# Substitutions in a minibinder against a Flavobacteriales phosphoglycerate mutase

Target, phosphoglycerate mutase (possibly a single domain): MKKLIISALIPIIFFTSCERVSSQETQKENSGNNVQNTDNPLGIPLPSEISSTETVCILLRHAEKENSETDPDLSVAGKQRAEELKRLLGNVHIDHIYTTAYNRTRQTAIPLAVSKGIVIKEYVPAATLAATQLFINNILAQNQGKVVVIVGHSNTVPEMVKVLSNNTLNVTISETQFDNIFITKNSAAAGSVFAVQKKYGQSTP

Starting binder, 69 residues: MTEREELIDRLLRDYQRNPGSVSLPSEEEAERILRDHPEVAELLEREDGRKYLGSRILFELVARYFKFD

The two are predicted to dock like this:
């Protein structure tokens, strides 16, 4: 049995007066006095601000998960956090998205990945600083001139940030914290250009 | 770290240096892994799964001996 779903043909009325559409958009932008939406609320470097030897990494722990399984799915709160990540990066240029093979890391990235048309690249998480260094070396070598997202774990993201920041940003992520996001830029010649820690979404103290 | 954990971490580091350097486990080890991890057996039956077999087995070994939160 074939169910053929025919999308309704929507007639596109093309009119030479584009000015009316522009006017409507302009009025929407000027009405919010309490909420300031920016195209880039996290301050991610634009492609024009990234040299051909530089790599920008956006690193975060997976969102909130269920507590009952070996490889649990995201909780309701975690799914909401994944949607918030998509929203915050919605107007940011992203070249690649990396997750581990765990459901929780993949599902944190899936709303963003789908919205960007990006196929997630899986990586094997590192348990030691030495393995973390090699993973980061590969990330930097493979992503010159690019912006990448890396979703990891509370005990792996701090090590990656430590390596990327040349040991100047040393953080701890507790088991209950899901709201940290890290932005790094690295140069093949100069090493760490900057590394910053920010918060996103619903606060998790 | 235990000797087993050090071996697995070394295998991961070898993979990070050269993904083609990580060989599949011996037949006995592969049979044990497939018995203990039926999801790997299901992956092997897919045509595209064979392309990534080395990295998936390595992930299962790493995930068995190290905890990620």
């Amino acid at each position: 049995m074939k169910k053929l779903i025919i999308s309704a043909l929507i007639p596109i009325i093309f009119f030479t007066s584009c000015e009316r559409v522009s006017s409507q958009e302009t009025q929407k932008e000027n009405s919010g006095n309490n909420v300031q939406n920016t195209d880039n609320p996290l301050g991610i470097p634009l492609p024009s601000e990234i040299s051909s030897t530089e790599t920008v990494c956006i690193l975060l722990r997976h969102a909130e998960k269920e507590n009952s399984e070996t490889d649990p799915d995201l909780s309701v709160a975690g799914k909401q956090r994944a949607e918030e990540l998509k929203r915050l990066l919605g107007n940011v240029h992203i070249d690649h998205i990396y997750t581990t093979a765990y459901n929780r890391t993949r599902q944190t990235a899936i709303p963003l990945a789908v919205s960007k048309g990006i196929v997630i690249k899986e990586y094997v998480p590192a348990a030691t600083l030495a393995a973390t260094q090699l993973f980061i070396n590969n990330i930097l070598a493979q992503n010159q001139g690019k912006v990448v997202v890396i979703v990891g774990h509370s005990n792996t993201v701090p090590e990656m940030v430590k390596v990327l920041s040349n040991n100047t940003l040393n953080v701890t992520i507790s088991e209950t914290q899901f709201d940290n996001i890290f932005i790094t830029k690295n140069s093949a010649a100069a090493g760490s250009v900057f590394a910053v820690q920010k918060k996103y979404g619903q606060s998790t103290p | 770290m235990t000797e087993r954990e050090e071996l697995i971490d070394r295998l991961l580091r070898d993979y990070q240096r050269n993904p083609g350097s990580v060989s599949l486990p011996s037949e006995e080890e592969a049979e044990r892994i497939l018995r203990d991890h039926p999801e790997v057996a299901e992956l092997l039956e897919r045509e595209d799964g064979r392309k990534y077999l080395g990295s998936r087995i390595l992930f299962e070994l790493v995930a068995r001996y190290f905890k990620f939160d």

The binder's first helix lies along target V124–N138, its fourth helix meets target A101, Y102, V124 and P125, and its C-terminal tail reaches target R61, H62, R104 and H153–T156. All structures and outcomes here are computed, not measured in a laboratory.

Each design is made from and compared with the reference, the best design so far, initially the starting binder. Residues belong to the binder unless assigned to the target.

## L12E/F68R/D69L

The complex with L12E/F68R/D69L is likely far looser than with the reference. In the reference, L12 rests on target V124 and A126, F68 nestles among target Y102, P125–A127, H153 and T156, and the D69 backbone hydrogen-bonds to target R61, H62, S154 and N155. The variant has no reliable placement. Charges at two hydrophobic contacts are a plausible cause, but no substitution is isolated.

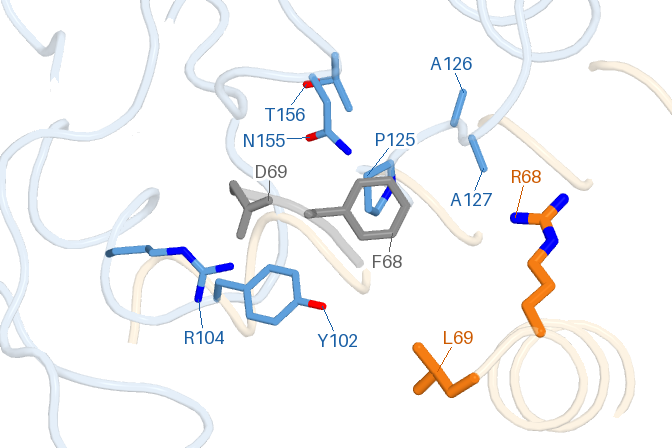
F68R and D69L, overlaid on the reference pose near target Y102, R104 and N155, with old side chains gray, new ones orange and target residues blue. Each close-up shows one of several predicted models, with close polar atoms joined by dashes; the discussion ignores those that don't recur across predictions.

## L12Y

Should L12Y be adopted, the target is predicted to be held more weakly. Leucine's fit against target V124 and A126 gives way to an uncertain pose, perhaps because tyrosine is too bulky or polar for this patch.

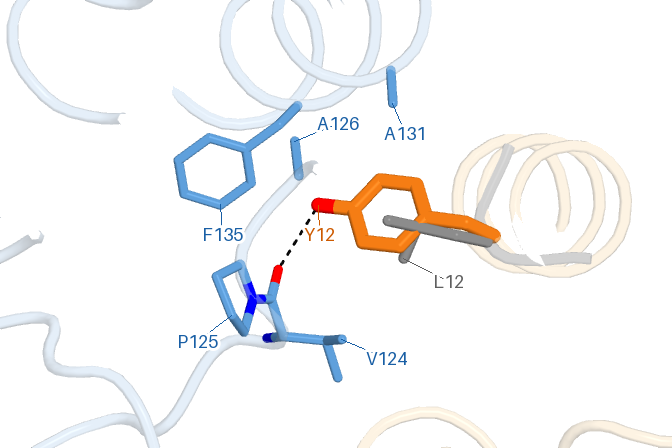
L12Y near target V124, A126 and F135.

## L12G

When L12G is introduced, predicted binding is greatly weakened, and the binder finds no dependable position. Glycine removes the side chain touching target V124 and A126 and tends to destabilize helices. Together with L12Y, this suggests a need for a medium-sized aliphatic residue.

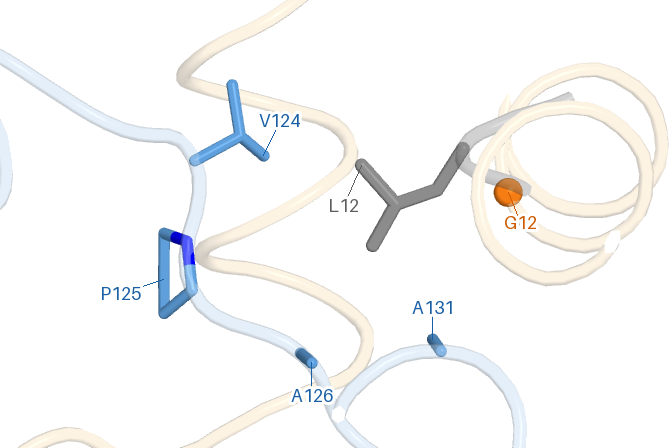
L12G, overlaid on the reference pose near target V124 and A126.

## Q16I

The complex with Q16I is likely no different in strength from the reference, which is retained. Like glutamine, isoleucine lies against target L134 and F135 and hydrogen-bonds through its backbone to target N138, although F59 loses contact with target V124. The glutamine amide seems dispensable in this pose.

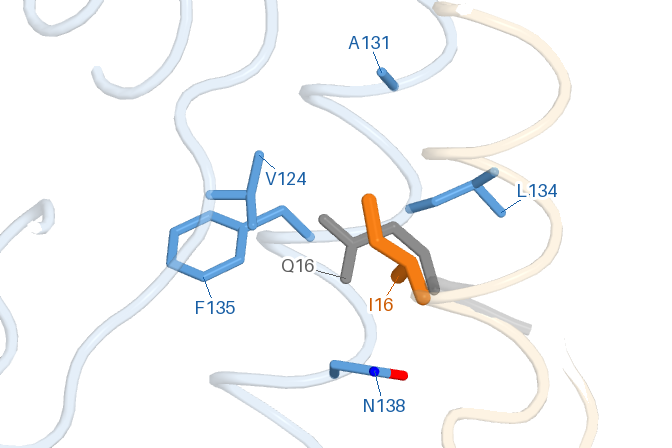
Q16I near target L134, F135 and N138.

## D9E/L58K/A63P

Should D9E/L58K/A63P be adopted, the target is expected to be held far more weakly. In the reference, D9 hydrogen-bonds to target T128, while L58 and A63 graze target V124 and Y102, respectively. The variant's pose is unresolved. Proline could disrupt helix 4 and lysine replaces a hydrophobic residue, but this design cannot apportion the loss.

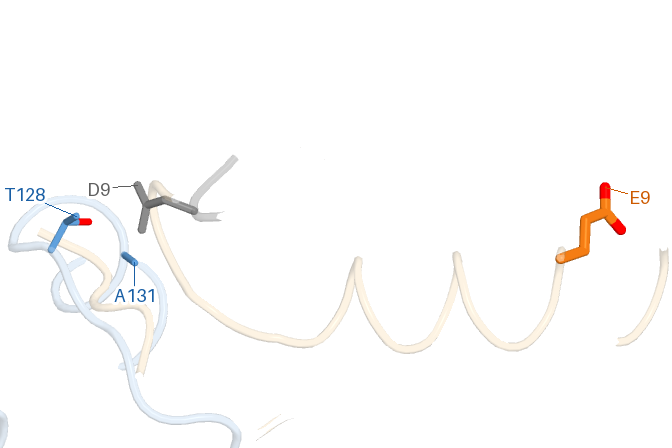
D9E, overlaid on the reference pose near target T128 and A131.

## R17Y

When R17Y is introduced, modelled binding is sharply weakened. Arginine lies against target L134, whereas the tyrosine variant cannot be placed reliably. A flexible, charged side chain may suit this position better than a rigid ring, though that contact alone hardly explains so large a loss.

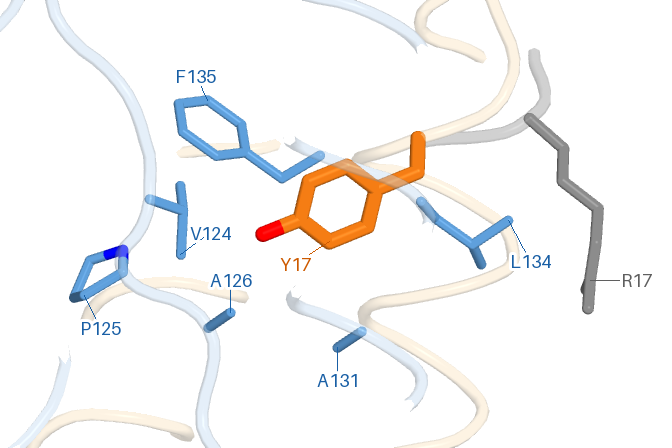
R17Y near target A131, L134 and F135.

## V62A

The complex with V62A is likely much looser than with the reference. Valine sits against target V124, and trimming it to alanine leaves the pose uncertain, presumably by removing close hydrophobic packing.

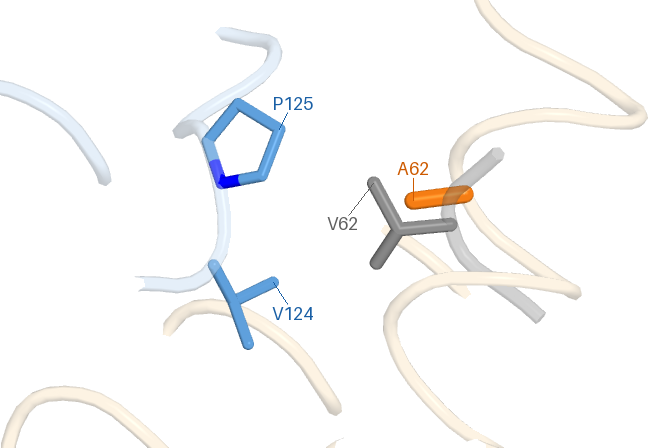
V62A near target V124 and P125.

## D9E

Should D9E be adopted alone, the target is predicted to be held much more weakly, with no settled pose. Glutamate keeps the charge but is one methylene longer, suggesting that the hydrogen bond to target T128 depends on aspartate's reach. This substitution could by itself account for the loss with D9E/L58K/A63P.

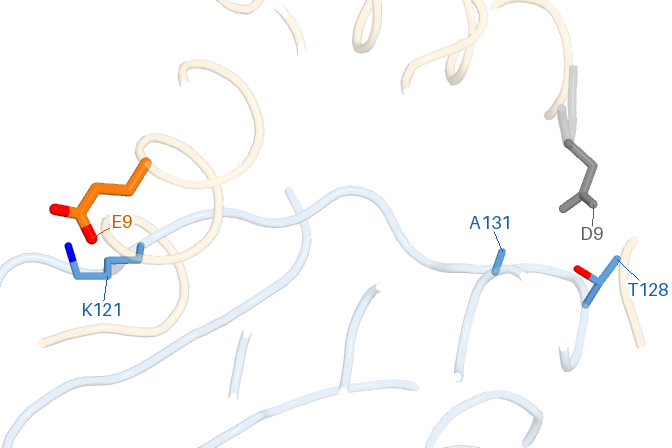
D9E, overlaid on the reference pose near target K121, T128 and A131.

## Q16T/R17I/F66L

When Q16T/R17I/F66L is introduced, predicted binding is greatly weakened. In the reference, Q16 and R17 meet target L134, and F66 meets target A127. No trustworthy pose remains. Adjacent β-branched residues may strain helix 1, and leucine offers less surface than phenylalanine, but these effects cannot be separated.

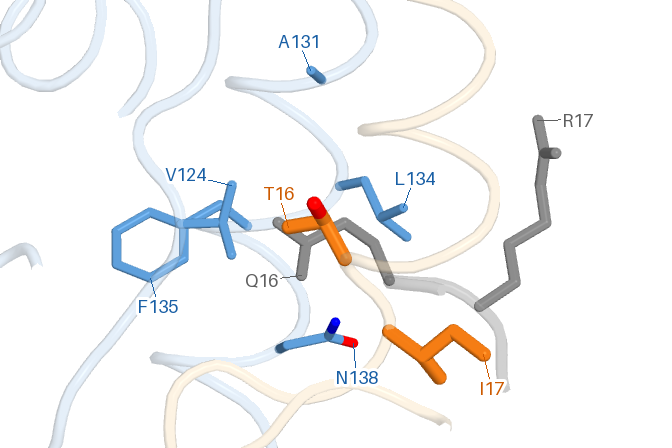
Q16T and R17I near target L134, F135 and N138.

## V62Y

The complex with V62Y is likely far looser than with the reference, and its geometry is uncertain. Since alanine also fares badly, the space beside target V124 appears to call for something near valine's size.

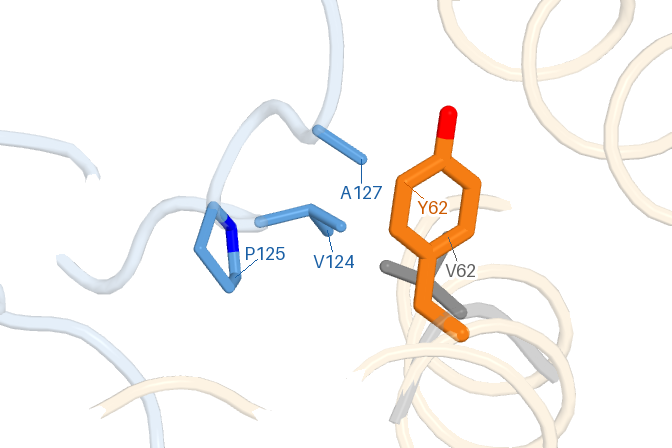
V62Y near target V124, P125 and A127.

## S55F

Should S55F be adopted, the target is predicted to be held more tightly, and this design becomes the reference. Serine only brushes target V124, whereas phenylalanine spreads over target A101, E122, Y123 and V124. The added buried surface probably explains the gain. The binder also shifts: L58 settles onto target V124 as F59 leaves it, and D69 stops packing against target E175.

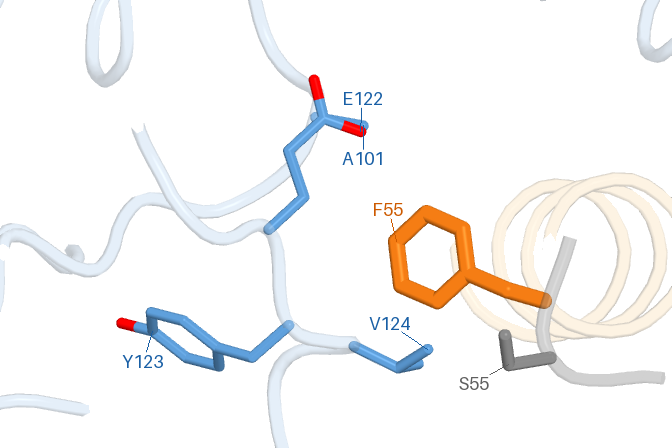
S55F near target A101 and E122–V124, with the old binder overlaid on the new pose.

## R17I/V22P/D69Y

When R17I/V22P/D69Y is introduced, computed binding is greatly weakened. The pose shifts, but I17 still meets target L134, and P22, like valine, makes no lasting contact. Y69 keeps the backbone hydrogen bonds, packs against target N155 and E175, and removes an acidic side chain near E175. These contacts do not explain the loss.

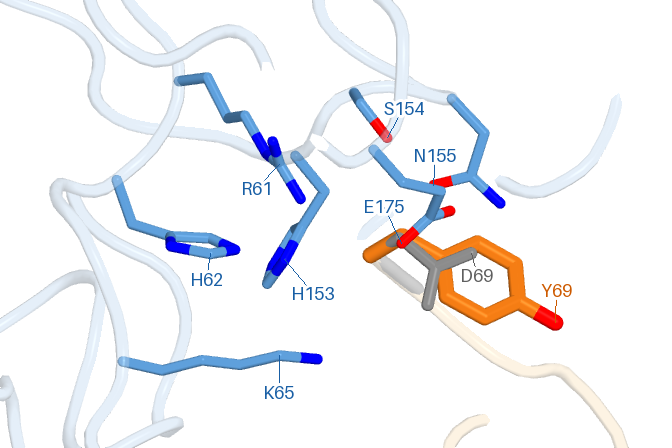
D69Y near target R61, H62, N155 and E175.

## V22P

The complex with V22P alone is likely looser than with the reference. Neither valine nor proline steadily touches the target, although the binder moves and D69 again packs against target E175. Proline may restrict the loop without gaining a contact in return.

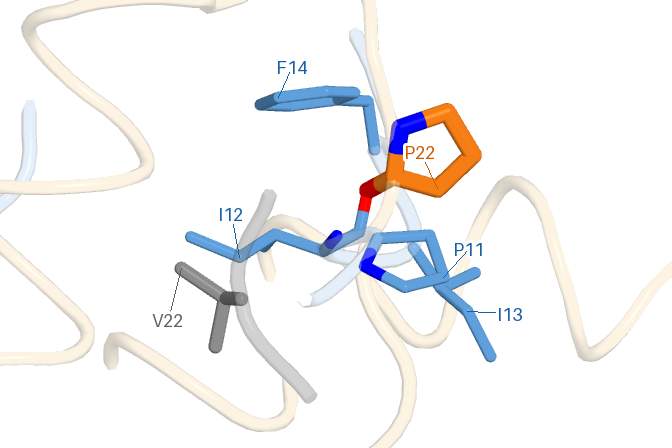
V22P with target P11–F14, the old binder overlaid on the new pose.

## P19G

Should P19G be adopted, the target is expected to be held more weakly. P19 has no persistent contact, and glycine only skims target F14 and N138 in a shifted pose. Greater loop flexibility is a possible cause.

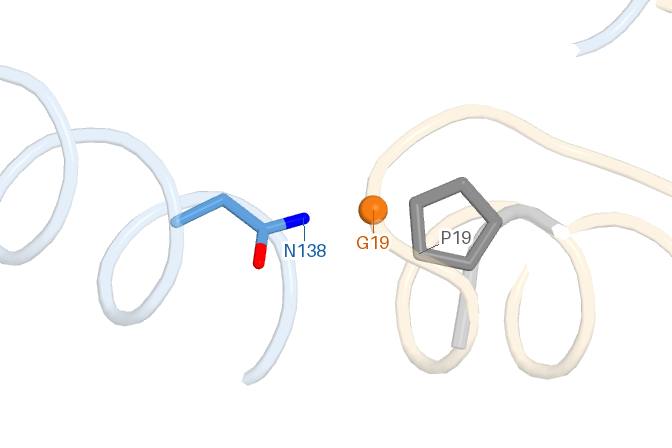
P19G near target N138.

## L58F

When L58F is introduced, predicted binding is severely weakened. Leucine's contact with target V124 gives way to an unreliable pose, possibly because the ring crowds a surface already shared with L12, F55 and V62.

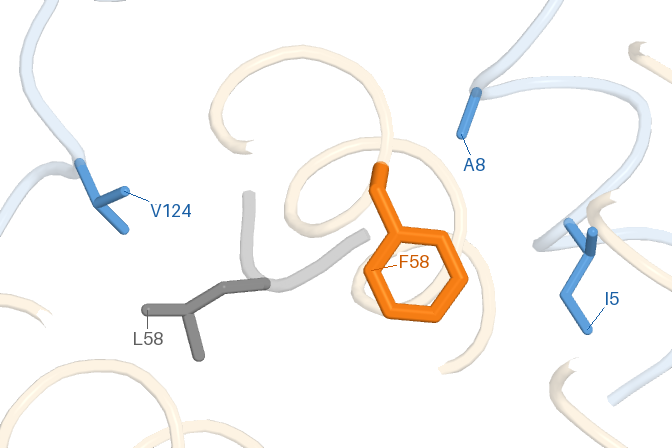
L58F, overlaid on the reference pose with target I5, A8 and V124.

## V22P/F55S/D69Y

The complex with V22P/F55S/D69Y is likely far tighter than with the reference, and this design replaces it. Restoring S55 gives up the phenylalanine contacts, and the binder shifts. P22, where valine had no steady partner, now sits among target Y98, F135, N138, I139 and Q142, a partly hydrophobic surface suited to its ring. S21 hydrogen-bonds to target N138, and L24 packs against target E122 and pairs with its backbone. Y69 keeps the backbone hydrogen bonds and rests against target N155 and E175, without aspartate's like charge.

These gains apparently outweigh the contacts that L12, Q16 and R17 lose with target A126, F135 and L134, respectively. Proline does not engage in either design containing F55, so that ring may obstruct this loop arrangement, but no substitution can take sole credit.

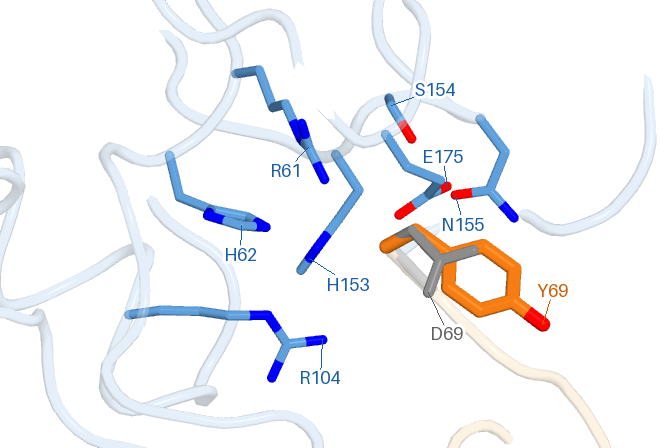
D69Y near target R61, H62, S154, N155 and E175.

## S23F/L53M/L58I

Should S23F/L53M/L58I be adopted, the target is predicted to be held more weakly. S23 only grazes target K121 and E122, whereas F23 lies against target Y98, K121 and Q142. I58 meets target V124 more fully than leucine, R17 regains target L134, and position 53 remains without steady contact. However, P22 loses target Y98 and I139, and L24 loses target Y123. F23 may be displacing its neighbors, although its effect is not isolated.

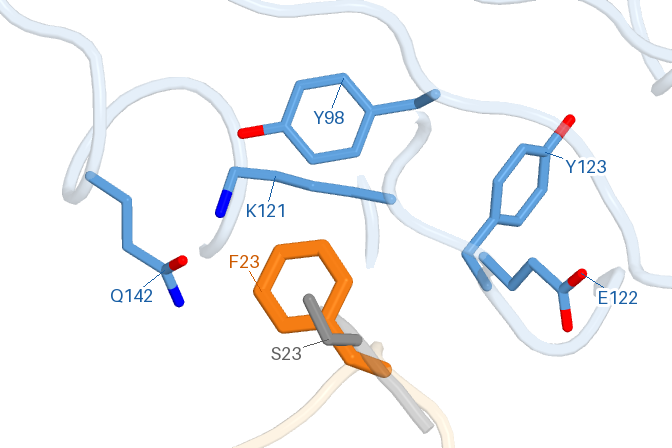
S23F near target Y98, K121 and Q142.

## What the target favors

The best design overall comes from V22P/F55S/D69Y and differs from the start only by V22P/D69Y. Its interface is modelled with confidence, and its predicted binding is far stronger than the starting binder's.

Final binder: MTEREELIDRLLRDYQRNPGSPSLPSEEEAERILRDHPEVAELLEREDGRKYLGSRILFELVARYFKFY

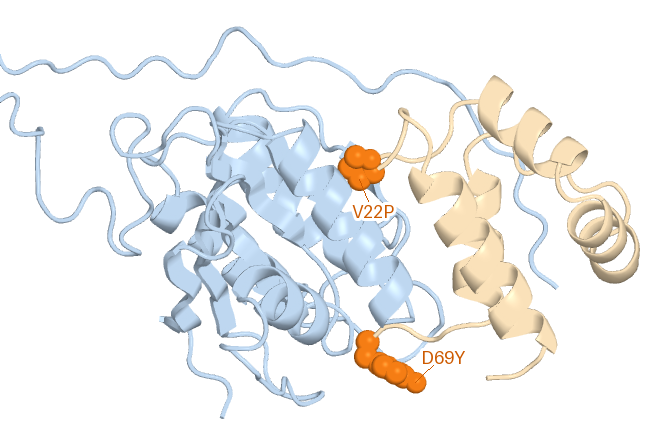
The final complex, with the target pale blue, the binder pale orange and side chains that differ from the start as orange spheres.

The predictions favor closely fitted aliphatic residues around target V124, namely L12 and V62, and a short aspartate at position 9 for target T128. R13 and Q16 cover the target helix around A131 and L134, with isoleucine tolerated at 16 in the starting pose. Aromatic F59, F66 and F68 cover target Y102 and P125–A127, though none is tested alone.

The best predicted arrangement combines P22 against target Y98, F135 and I139, hydrogen bonds from S21 and the L24 backbone, a small serine at 55, and tyrosine at 69 beside target E175, with the tail's backbone bonds preserved. F55 helps the starting binder but does not combine well with P22.

The predictions disfavor aromatic rings at 12, 17, 58 and 62, shrinking 12 or 62, lengthening D9 and placing glycine at 19. They also caution against adding bulk beside P22, where new contacts may come at the expense of existing ones.